# Reading a minibinder interface, swap by swap

The target is a putative two-component system response regulator from Gammaproteobacteria, possibly just one domain of it.

Target sequence: MARRPKQAQPPLLELGALRIDQRAHRALAHGQVIPLTPREFALLSLLARHRGRVFTRNEILERTAGSDSESSERSVEALVFGLRRKLAAASLDGLVQTRRGIGYLIP

Starting binder, 71 residues: SDNLYYVPTEPYDPNAEGPDDEVDALILRRENGRFLIVEAGWIPVEDVRKLPPMSDEQRAEFYAQLDALNQ

This is the structural model for those sequences.
């Protein structure tokens, strides 16, 4: 039996002023591109596709493509910080929320 | 204590739940020409108060390092 094909990602996600173009790997705030790194885009896309779901640190690490960095012990925290910094610069502060002791979500 | 710095993420997480005596921040150690994240999350204000914040130049260096790390 042939392997089941992967489900296609939605081509566009919209959350208020945020638009996420999955095919172009771009996120826009008020029509302007947010300069996300690939892993920051992956994290944003993951959380935005599953609004309301709290993702644990380990789930985020697994889903955002592994790191080959020497400092990988804190790589999820670095990723979340980097994403939040760029969202805040685009007037989208507060979008990614922390559930202390559990993980992160977009509600 | 030497070569340690903090970078607050407040107030850009308005829905974070934390006591008033903690701040959402990273603690960094400067090692071998780069910054290593040694602590993250809600950190007692008393511990952060003992550390210098990063200068503008150090933050720019850390942000460039962060972008490379987050590729």
């Amino acid at each position: 039996m042939a392997r089941r094909p992967k489900q296609a990602q939605p081509p566009l996600l919209e959350l208020g002023a945020l638009r996420i173009d999955q095919r172009a790997h771009r996120a826009l705030a008020h029509g302007q591109v947010i300069p996300l790194t690939p892993r920051e885009f992956a994290l944003l896309s993951l959380l935005a596709r599953h609004r309301g779901r709290v993702f644990t640190r380990n789930e985020i690490l697994e889903r955002t493509a592994g790191s080959d960095s020497e400092s990988s012990e804190r790589s999820v925290e670095a990723l979340v910080f980097g994403l939040r910094r760029k969202l805040a610069a685009a007037s989208l502060d507060g979008l990614v929320q922390t559930r202390r002791g559990i993980g992160y979500l977009i509600p | 204590s030497d070569n340690l710095y903090y970078v607050p993420t407040e107030p850009y997480d308005p829905n974070a739940e934390g006591p008033d005596d903690e701040v959402d921040a990273l603690i960094l150690r400067r090692e071998n020409g780069r910054f290593l994240i040694v602590e993250a999350g809600w950190i007692p204000v008393e511990d952060v108060r003992k550390l210098p914040p990063m200068s503008d130049e150090q933050r720019a260096e850390f942000y460039a390092q962060l972008d490379a790390l987050n590729q």

The site centers on a target helix carrying E77, A78, F81, R84 and R85, flanked by T37 through E40 and by loops bearing R74 and R100. All structures and binding effects here are computed, and none has been tested experimentally.

Each trial applies swaps to the reference, the best design so far. Swapped residues belong to the binder, and the partners they touch belong to the target.

## Trial 1

E39 forms a salt bridge with R74, and W42 rests against R100. Is predicted binding gained or reduced with E39->A + W42->E?

Result: Reduced. E42 still meets R100, but A39 has no lasting contact, and the binder shifts. Losing the charge pair with R74 is a plausible cause.

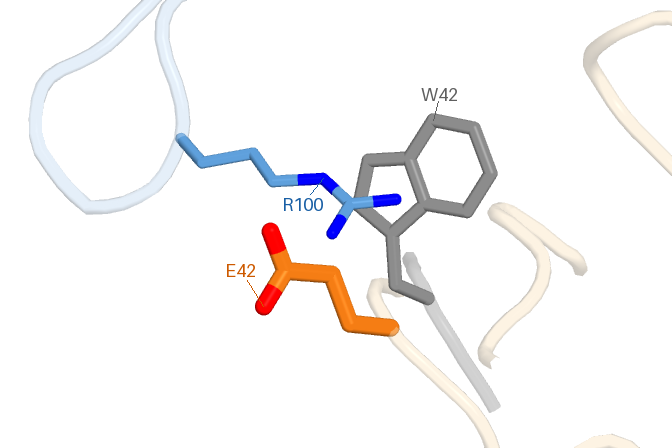
W42->E beside target R100, with the old side chain gray, the new one orange and target residues blue. The close-ups each come from a single predicted structure, whose polar contacts are dashed; the text follows the consensus of the predictions, so the two can differ.

## Trial 2

G18 has no stable partner, E22 pairs with R100, and I37 lies against R74 and A78. Is it correct that G18->Y + E22->Q + I37->G is predicted to outperform the reference?

Result: Incorrect; it underperforms badly, and no reliable binding position emerges. Glycine may both remove packing and loosen the strand, though the lost charge could also matter.

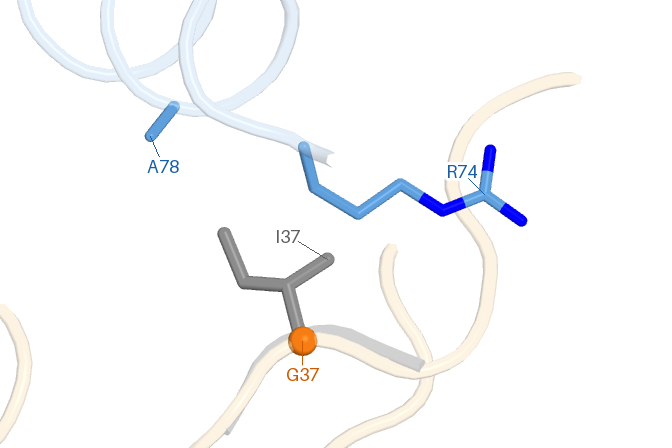
I37->G overlaid on the reference pose, near target R74 and A78.

## Trial 3

N15 makes no regular contact. N70 hydrogen-bonds to target T37, R39, E40 and A78, partly through backbone atoms. Does N15->D + N70->D lose or gain predicted affinity?

Result: It loses heavily. The binder moves, and D70 keeps a hydrogen bond to T37 and pairs with R74, but forfeits the other bonds. Aspartate lacks asparagine's side-chain hydrogen donor and probably suits the acidic target E40 poorly.

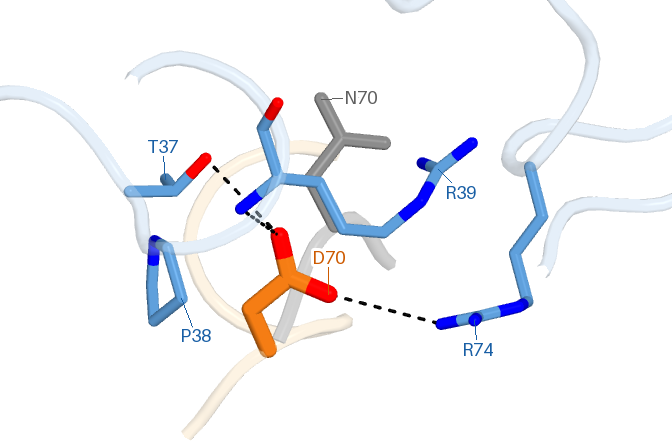
N70->D near target T37, P38, R39 and R74, with the old binder overlaid on the new pose.

## Trial 4

T9 and L26 both touch F81, while Q71 grazes T37, P38 and R39. Does T9->V + L26->W + Q71->Y show enhanced predicted affinity?

Result: No, greatly diminished. The complex cannot be modeled with confidence. Two large rings may crowd the interface, but no swap can be singled out.

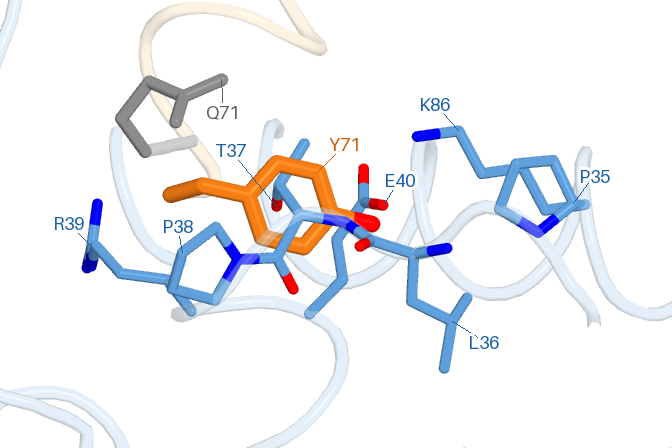
Q71->Y overlaid on the reference pose, near target T37, P38 and R39.

## Trial 5

The loop residues D13 and P14 have no lasting partners. How does D13->N + P14->A fare in the prediction?

Result: About equally, so the reference stays. Neither replacement engages the target, suggesting a tolerant stretch of loop.

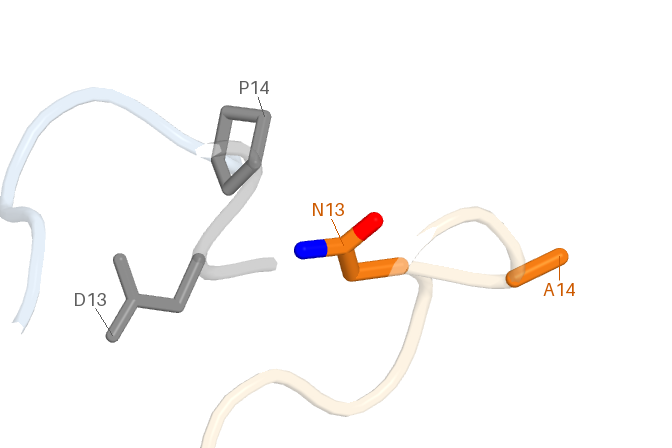
D13->N + P14->A, with the old binder overlaid on the new pose and no target residue close enough to draw.

## Trial 6

Y12 has no stable contact, E22 pairs with R100, and L26 touches F81. Good or bad for predicted binding: Y12->W + E22->R + L26->M?

Result: Bad. M26 reaches E77, A78 and F81, but R22 loses the salt bridge and the pose changes. Placing a positive charge near R100 is probably unfavorable.

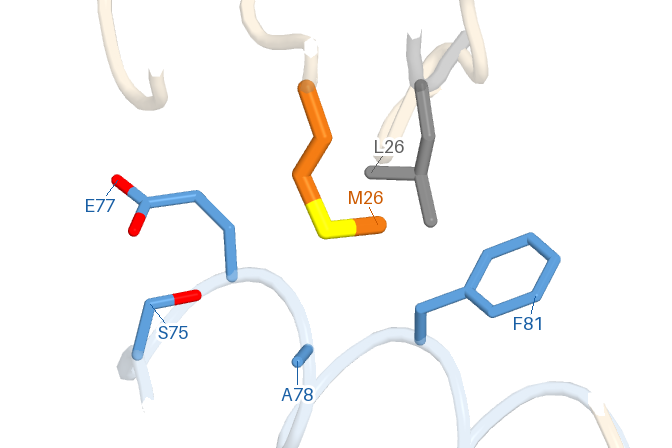
L26->M beside target S75, E77, A78 and F81.

## Trial 7

L26 sits against F81 and A40 against E77, while L69 brushes R39 and A78. Is modeled binding gained or reduced with L26->Y + A40->L + L69->K?

Result: Sharply reduced, with no dependable placement of the binder. Enlarging two residues that face the same target helix may leave too little room.

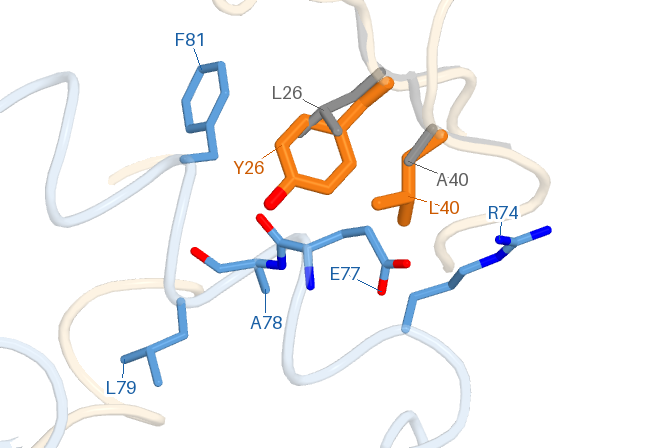
A40->L + L26->Y overlaid on the reference pose, near target E77, A78 and F81.

## Trial 8

D13 has no regular partner, and Y63 lies against F81 and R85. Is D13->L + Y63->N expected to outperform the reference?

Result: No; performance is on par, and the reference stays. N63 gives up F81 but still touches R85 and now hydrogen-bonds to it, which may compensate for the missing ring.

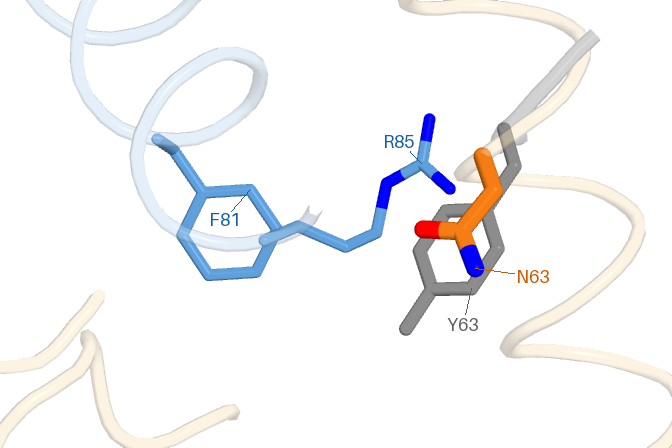
Y63->N beside target F81 and R85.

## Trial 9

I37 touches R74 and A78, V38's backbone bonds to R74, and N70 holds its hydrogen-bond network. Does I37->L + V38->D + N70->D lose or gain modeled affinity?

Result: It loses a great deal. The binder shifts, L37 meets S71 instead, and D38 lacks the backbone bond. D70 pairs with R39 and R74, but salt bridges apparently cannot replace what is lost.

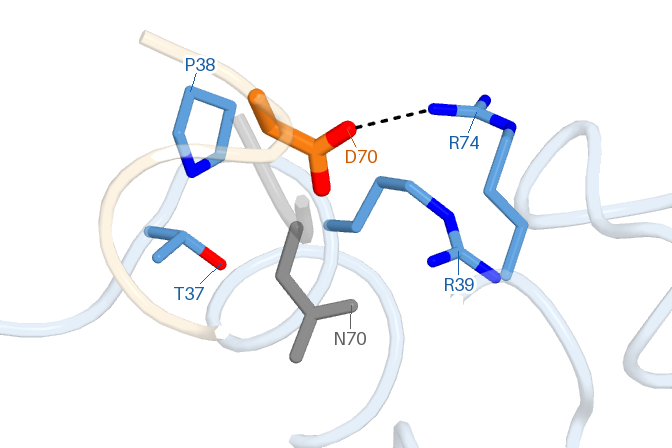
N70->D near target T37, P38, R39 and R74, with the old binder overlaid on the new pose.

## Trial 10

L26 touches F81, R34 has no lasting partner, and V38 bonds to R74 through its backbone. Does L26->F + R34->H + V38->Q enhance predicted affinity?

Result: No, it is diminished. Q38 preserves the backbone bond. F26 spreads across E77, A78 and F81 while binder I37 loses A78, so the ring may displace useful packing.

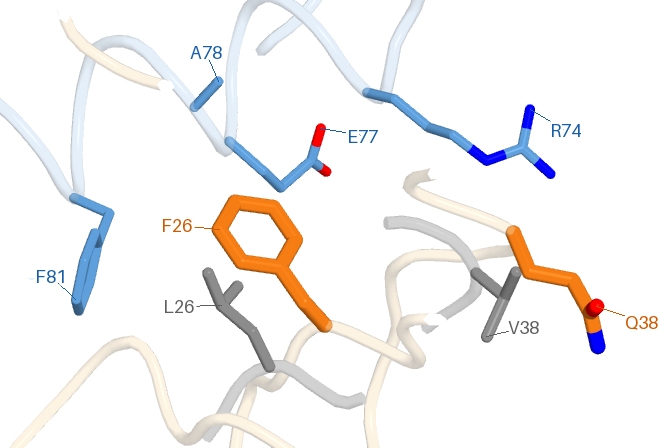
L26->F + V38->Q beside target R74, E77, A78 and F81.

## Trial 11

A16 and E17 make no stable contacts, while L66 nestles against A78 and F81. How is A16->P + E17->D + L66->F predicted to fare?

Result: Much worse. F66 also reaches G82, but the binder moves and its E22 loses R100. The ring may be too bulky for this close approach to the helix.

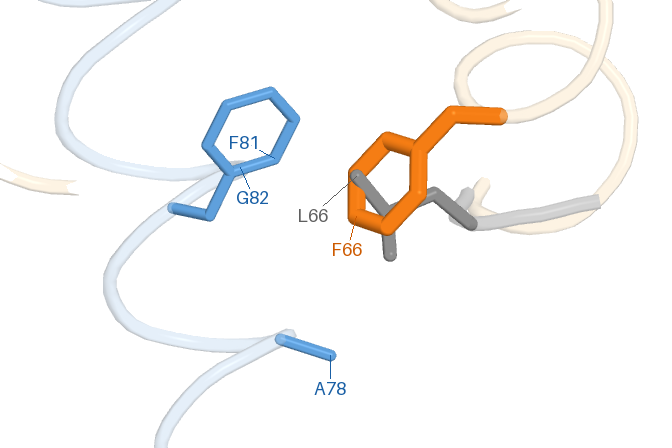
L66->F beside target A78, F81 and G82.

## Trial 12

P8 grazes F81, T9 rests on it, and W42 touches R100. Good or bad for modeled binding: P8->T + T9->Q + W42->E?

Result: Good, and all three swaps enter the new reference. Q9 touches F81 and R84 and hydrogen-bonds to the backbone of F81 and R85, plausibly thanks to its longer reach. T8 still only grazes F81, and E42 stays against R100. Since W42->E also appears in trial 1, its own contribution is unclear.

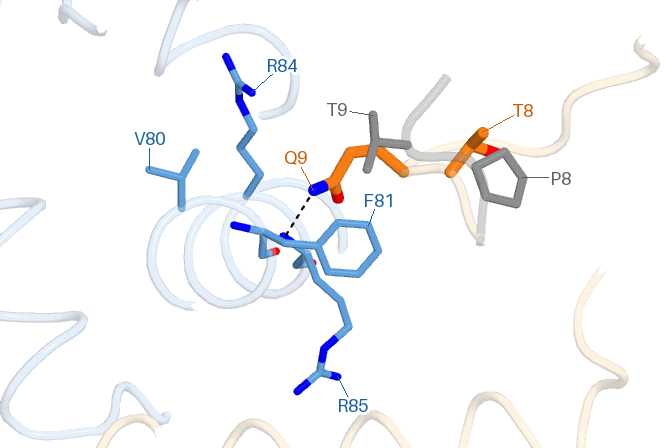
T9->Q + P8->T beside target V80, F81, R84 and R85.

## Trial 13

E10 sits near the like-charged D93, Y63 touches F81 and R85, and N70 keeps its network. Is predicted binding gained or reduced with E10->R + Y63->G + N70->E?

Result: Greatly reduced. In a shifted pose, R10 has no partner and G63 makes little contact. E70 pairs with R39 but drops asparagine's hydrogen bonds, again suggesting that an acid fits poorly here.

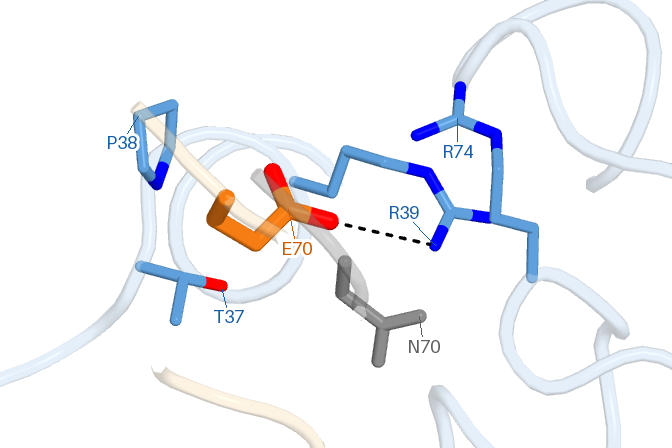
N70->E near target T37, P38, R39 and R74, with the old binder overlaid on the new pose.

## Trial 14

I37 lies against R74 and A78, and F62 against F81. Is it correct that I37->N + F62->G outperforms the reference in the model?

Result: Incorrect; it underperforms. N37 only skims its partners, G62 has none, and binder L66 loses F81. Thinner hydrophobic packing is the likely cost.

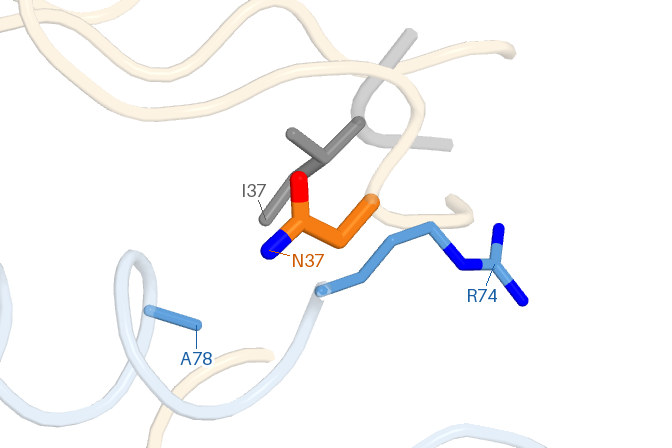
I37->N beside target R74 and A78.

## Trial 15

L66 covers A78 and F81. D67 pairs with R85 and K86, touches T37 and sits near target E40. Does L66->V + D67->Y lose or gain predicted affinity?

Result: It loses substantially. The shorter V66 hardly reaches the helix, and Y67 retains only T37. Lost packing and lost salt bridges probably both contribute.

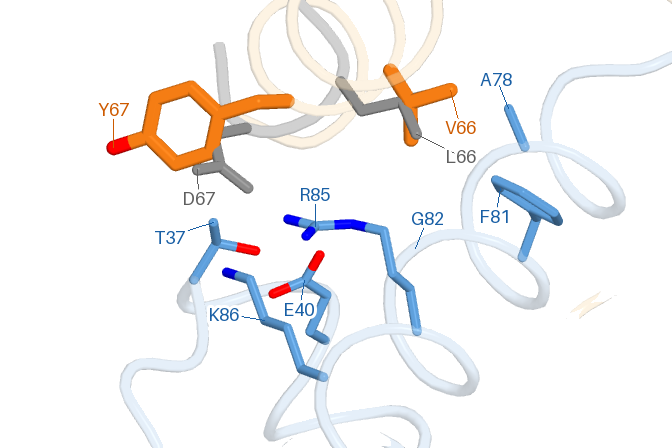
D67->Y + L66->V beside target T37, A78, F81, R85 and K86.

## Trial 16

E10 lies near the acidic D93, and D47 has no regular partner. Does E10->P + D47->E show enhanced predicted affinity?

Result: Yes, enhanced, and both swaps join the reference. Neither new residue holds a target contact. Elsewhere, binder D21 pairs with R100 and D24 bonds to T98, while Q9 trades its hydrogen bonds for packing on R85. Proline may help by removing repulsion and stiffening the loop.

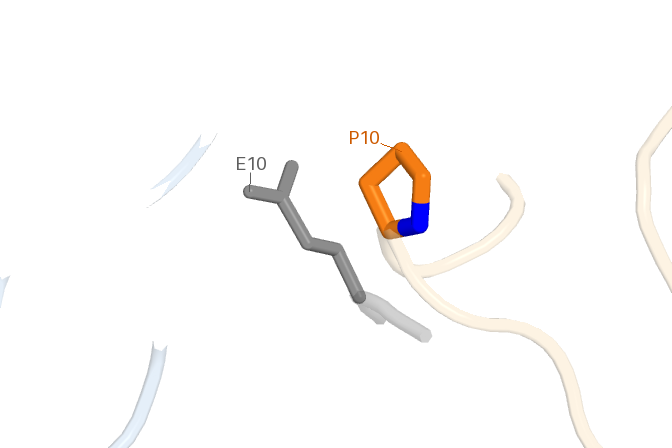
E10->P, with the old binder overlaid on the new pose and no target residue close enough to draw.

## Trial 17

T8 and F62 now only graze F81, while Q9 touches F81, R84 and R85. How does T8->F + Q9->D + F62->W fare in the model?

Result: Far worse. The larger rings add no packing. D9 keeps F81 and pairs with R84 but leaves R85, and binder D21 loses R100. These changes do not fully explain so large a drop.

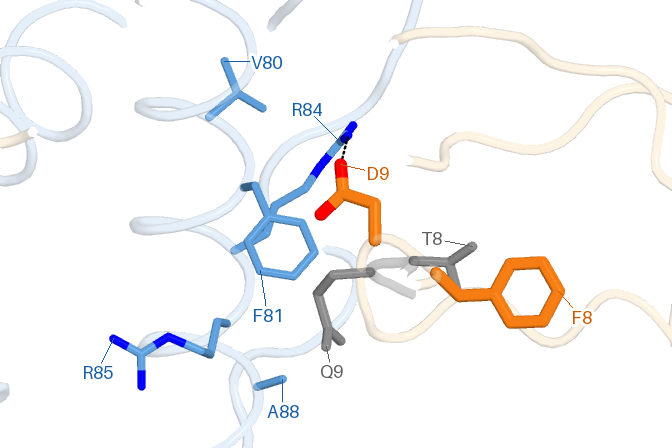
Q9->D + T8->F beside target F81, R84 and R85.

## Trial 18

E22 pairs with R100, A40 touches R74 and E77, and F62 skims F81. Good or bad for predicted binding: E22->L + A40->E + F62->Y?

Result: Neither, so the reference stays. L22 rests on R100 and Y62 on F81. Binder E40 hydrogen-bonds to S75 but approaches target E70 and E77, so new contacts may offset less favorable charges.

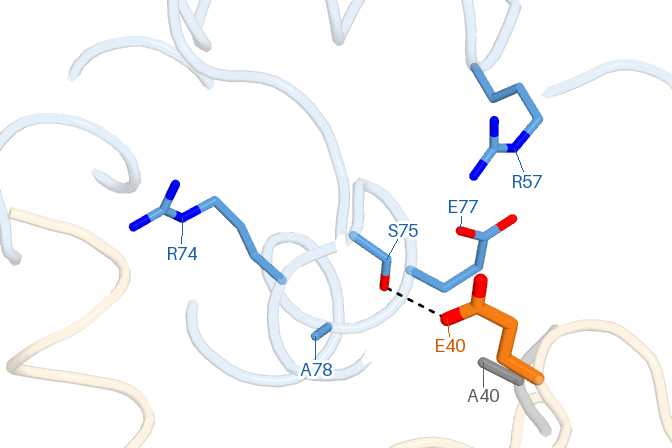
A40->E beside target R74, S75 and E77.

## Trial 19

V38's backbone bonds to R74, A40 touches R74 and E77, and F62 brushes F81. Is modeled binding gained or reduced with V38->A + A40->H + F62->M?

Result: Strongly reduced. H40 hydrogen-bonds to E77 and M62 meets F81, but positions 38 and 40 both lose R74, and binder D21 loses R100. The strand may have slipped off its support.

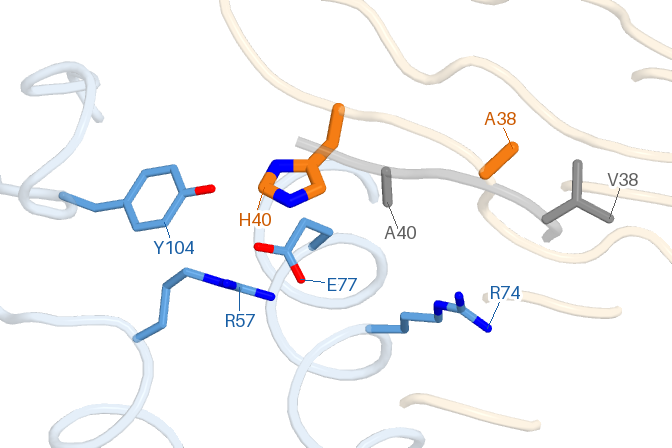
A40->H + V38->A near target R57, R74, E77 and Y104.

## What this target wants

The best design comes from trial 16 and carries P8->T + T9->Q + E10->P + W42->E + D47->E. It is predicted to bind far better than the start, with a confidently modeled interface.

Final sequence: SDNLYYVTQPPYDPNAEGPDDEVDALILRRENGRFLIVEAGEIPVEEVRKLPPMSDEQRAEFYAQLDALNQ

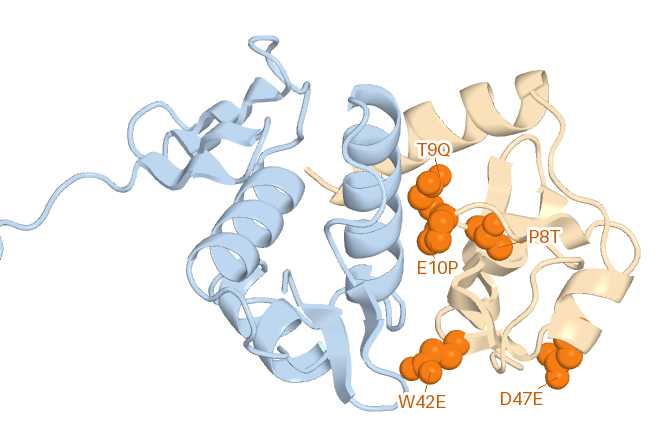
The final complex, with the target pale blue, the binder pale orange and the changed side chains as orange spheres.

Because the swaps come in groups, preferences at single positions remain inferences. The predictions favor medium-sized hydrophobic side chains around target A78 and F81, supplied by binder V7, L26 and L66. Binder Q9 adds a long, neutral polar side chain along F81, R84 and R85, while position 63 accepts tyrosine or asparagine against R85.

Around that core, they favor acids facing the target's positive charges: binder D21, E22 and E42 toward R100, D24 toward R84, and D67 toward R85 and K86. Binder I37 and V38 hold target R74 through packing and a backbone bond, and N70 supplies a neutral amide for hydrogen bonding near target E40 and A78.

The predictions disfavor variants with aromatic rings at binder positions 26 or 66, an acid at 70, arginine at 22, or a small or polar residue at 37. An added salt bridge does not appear to make up for disturbing this fit.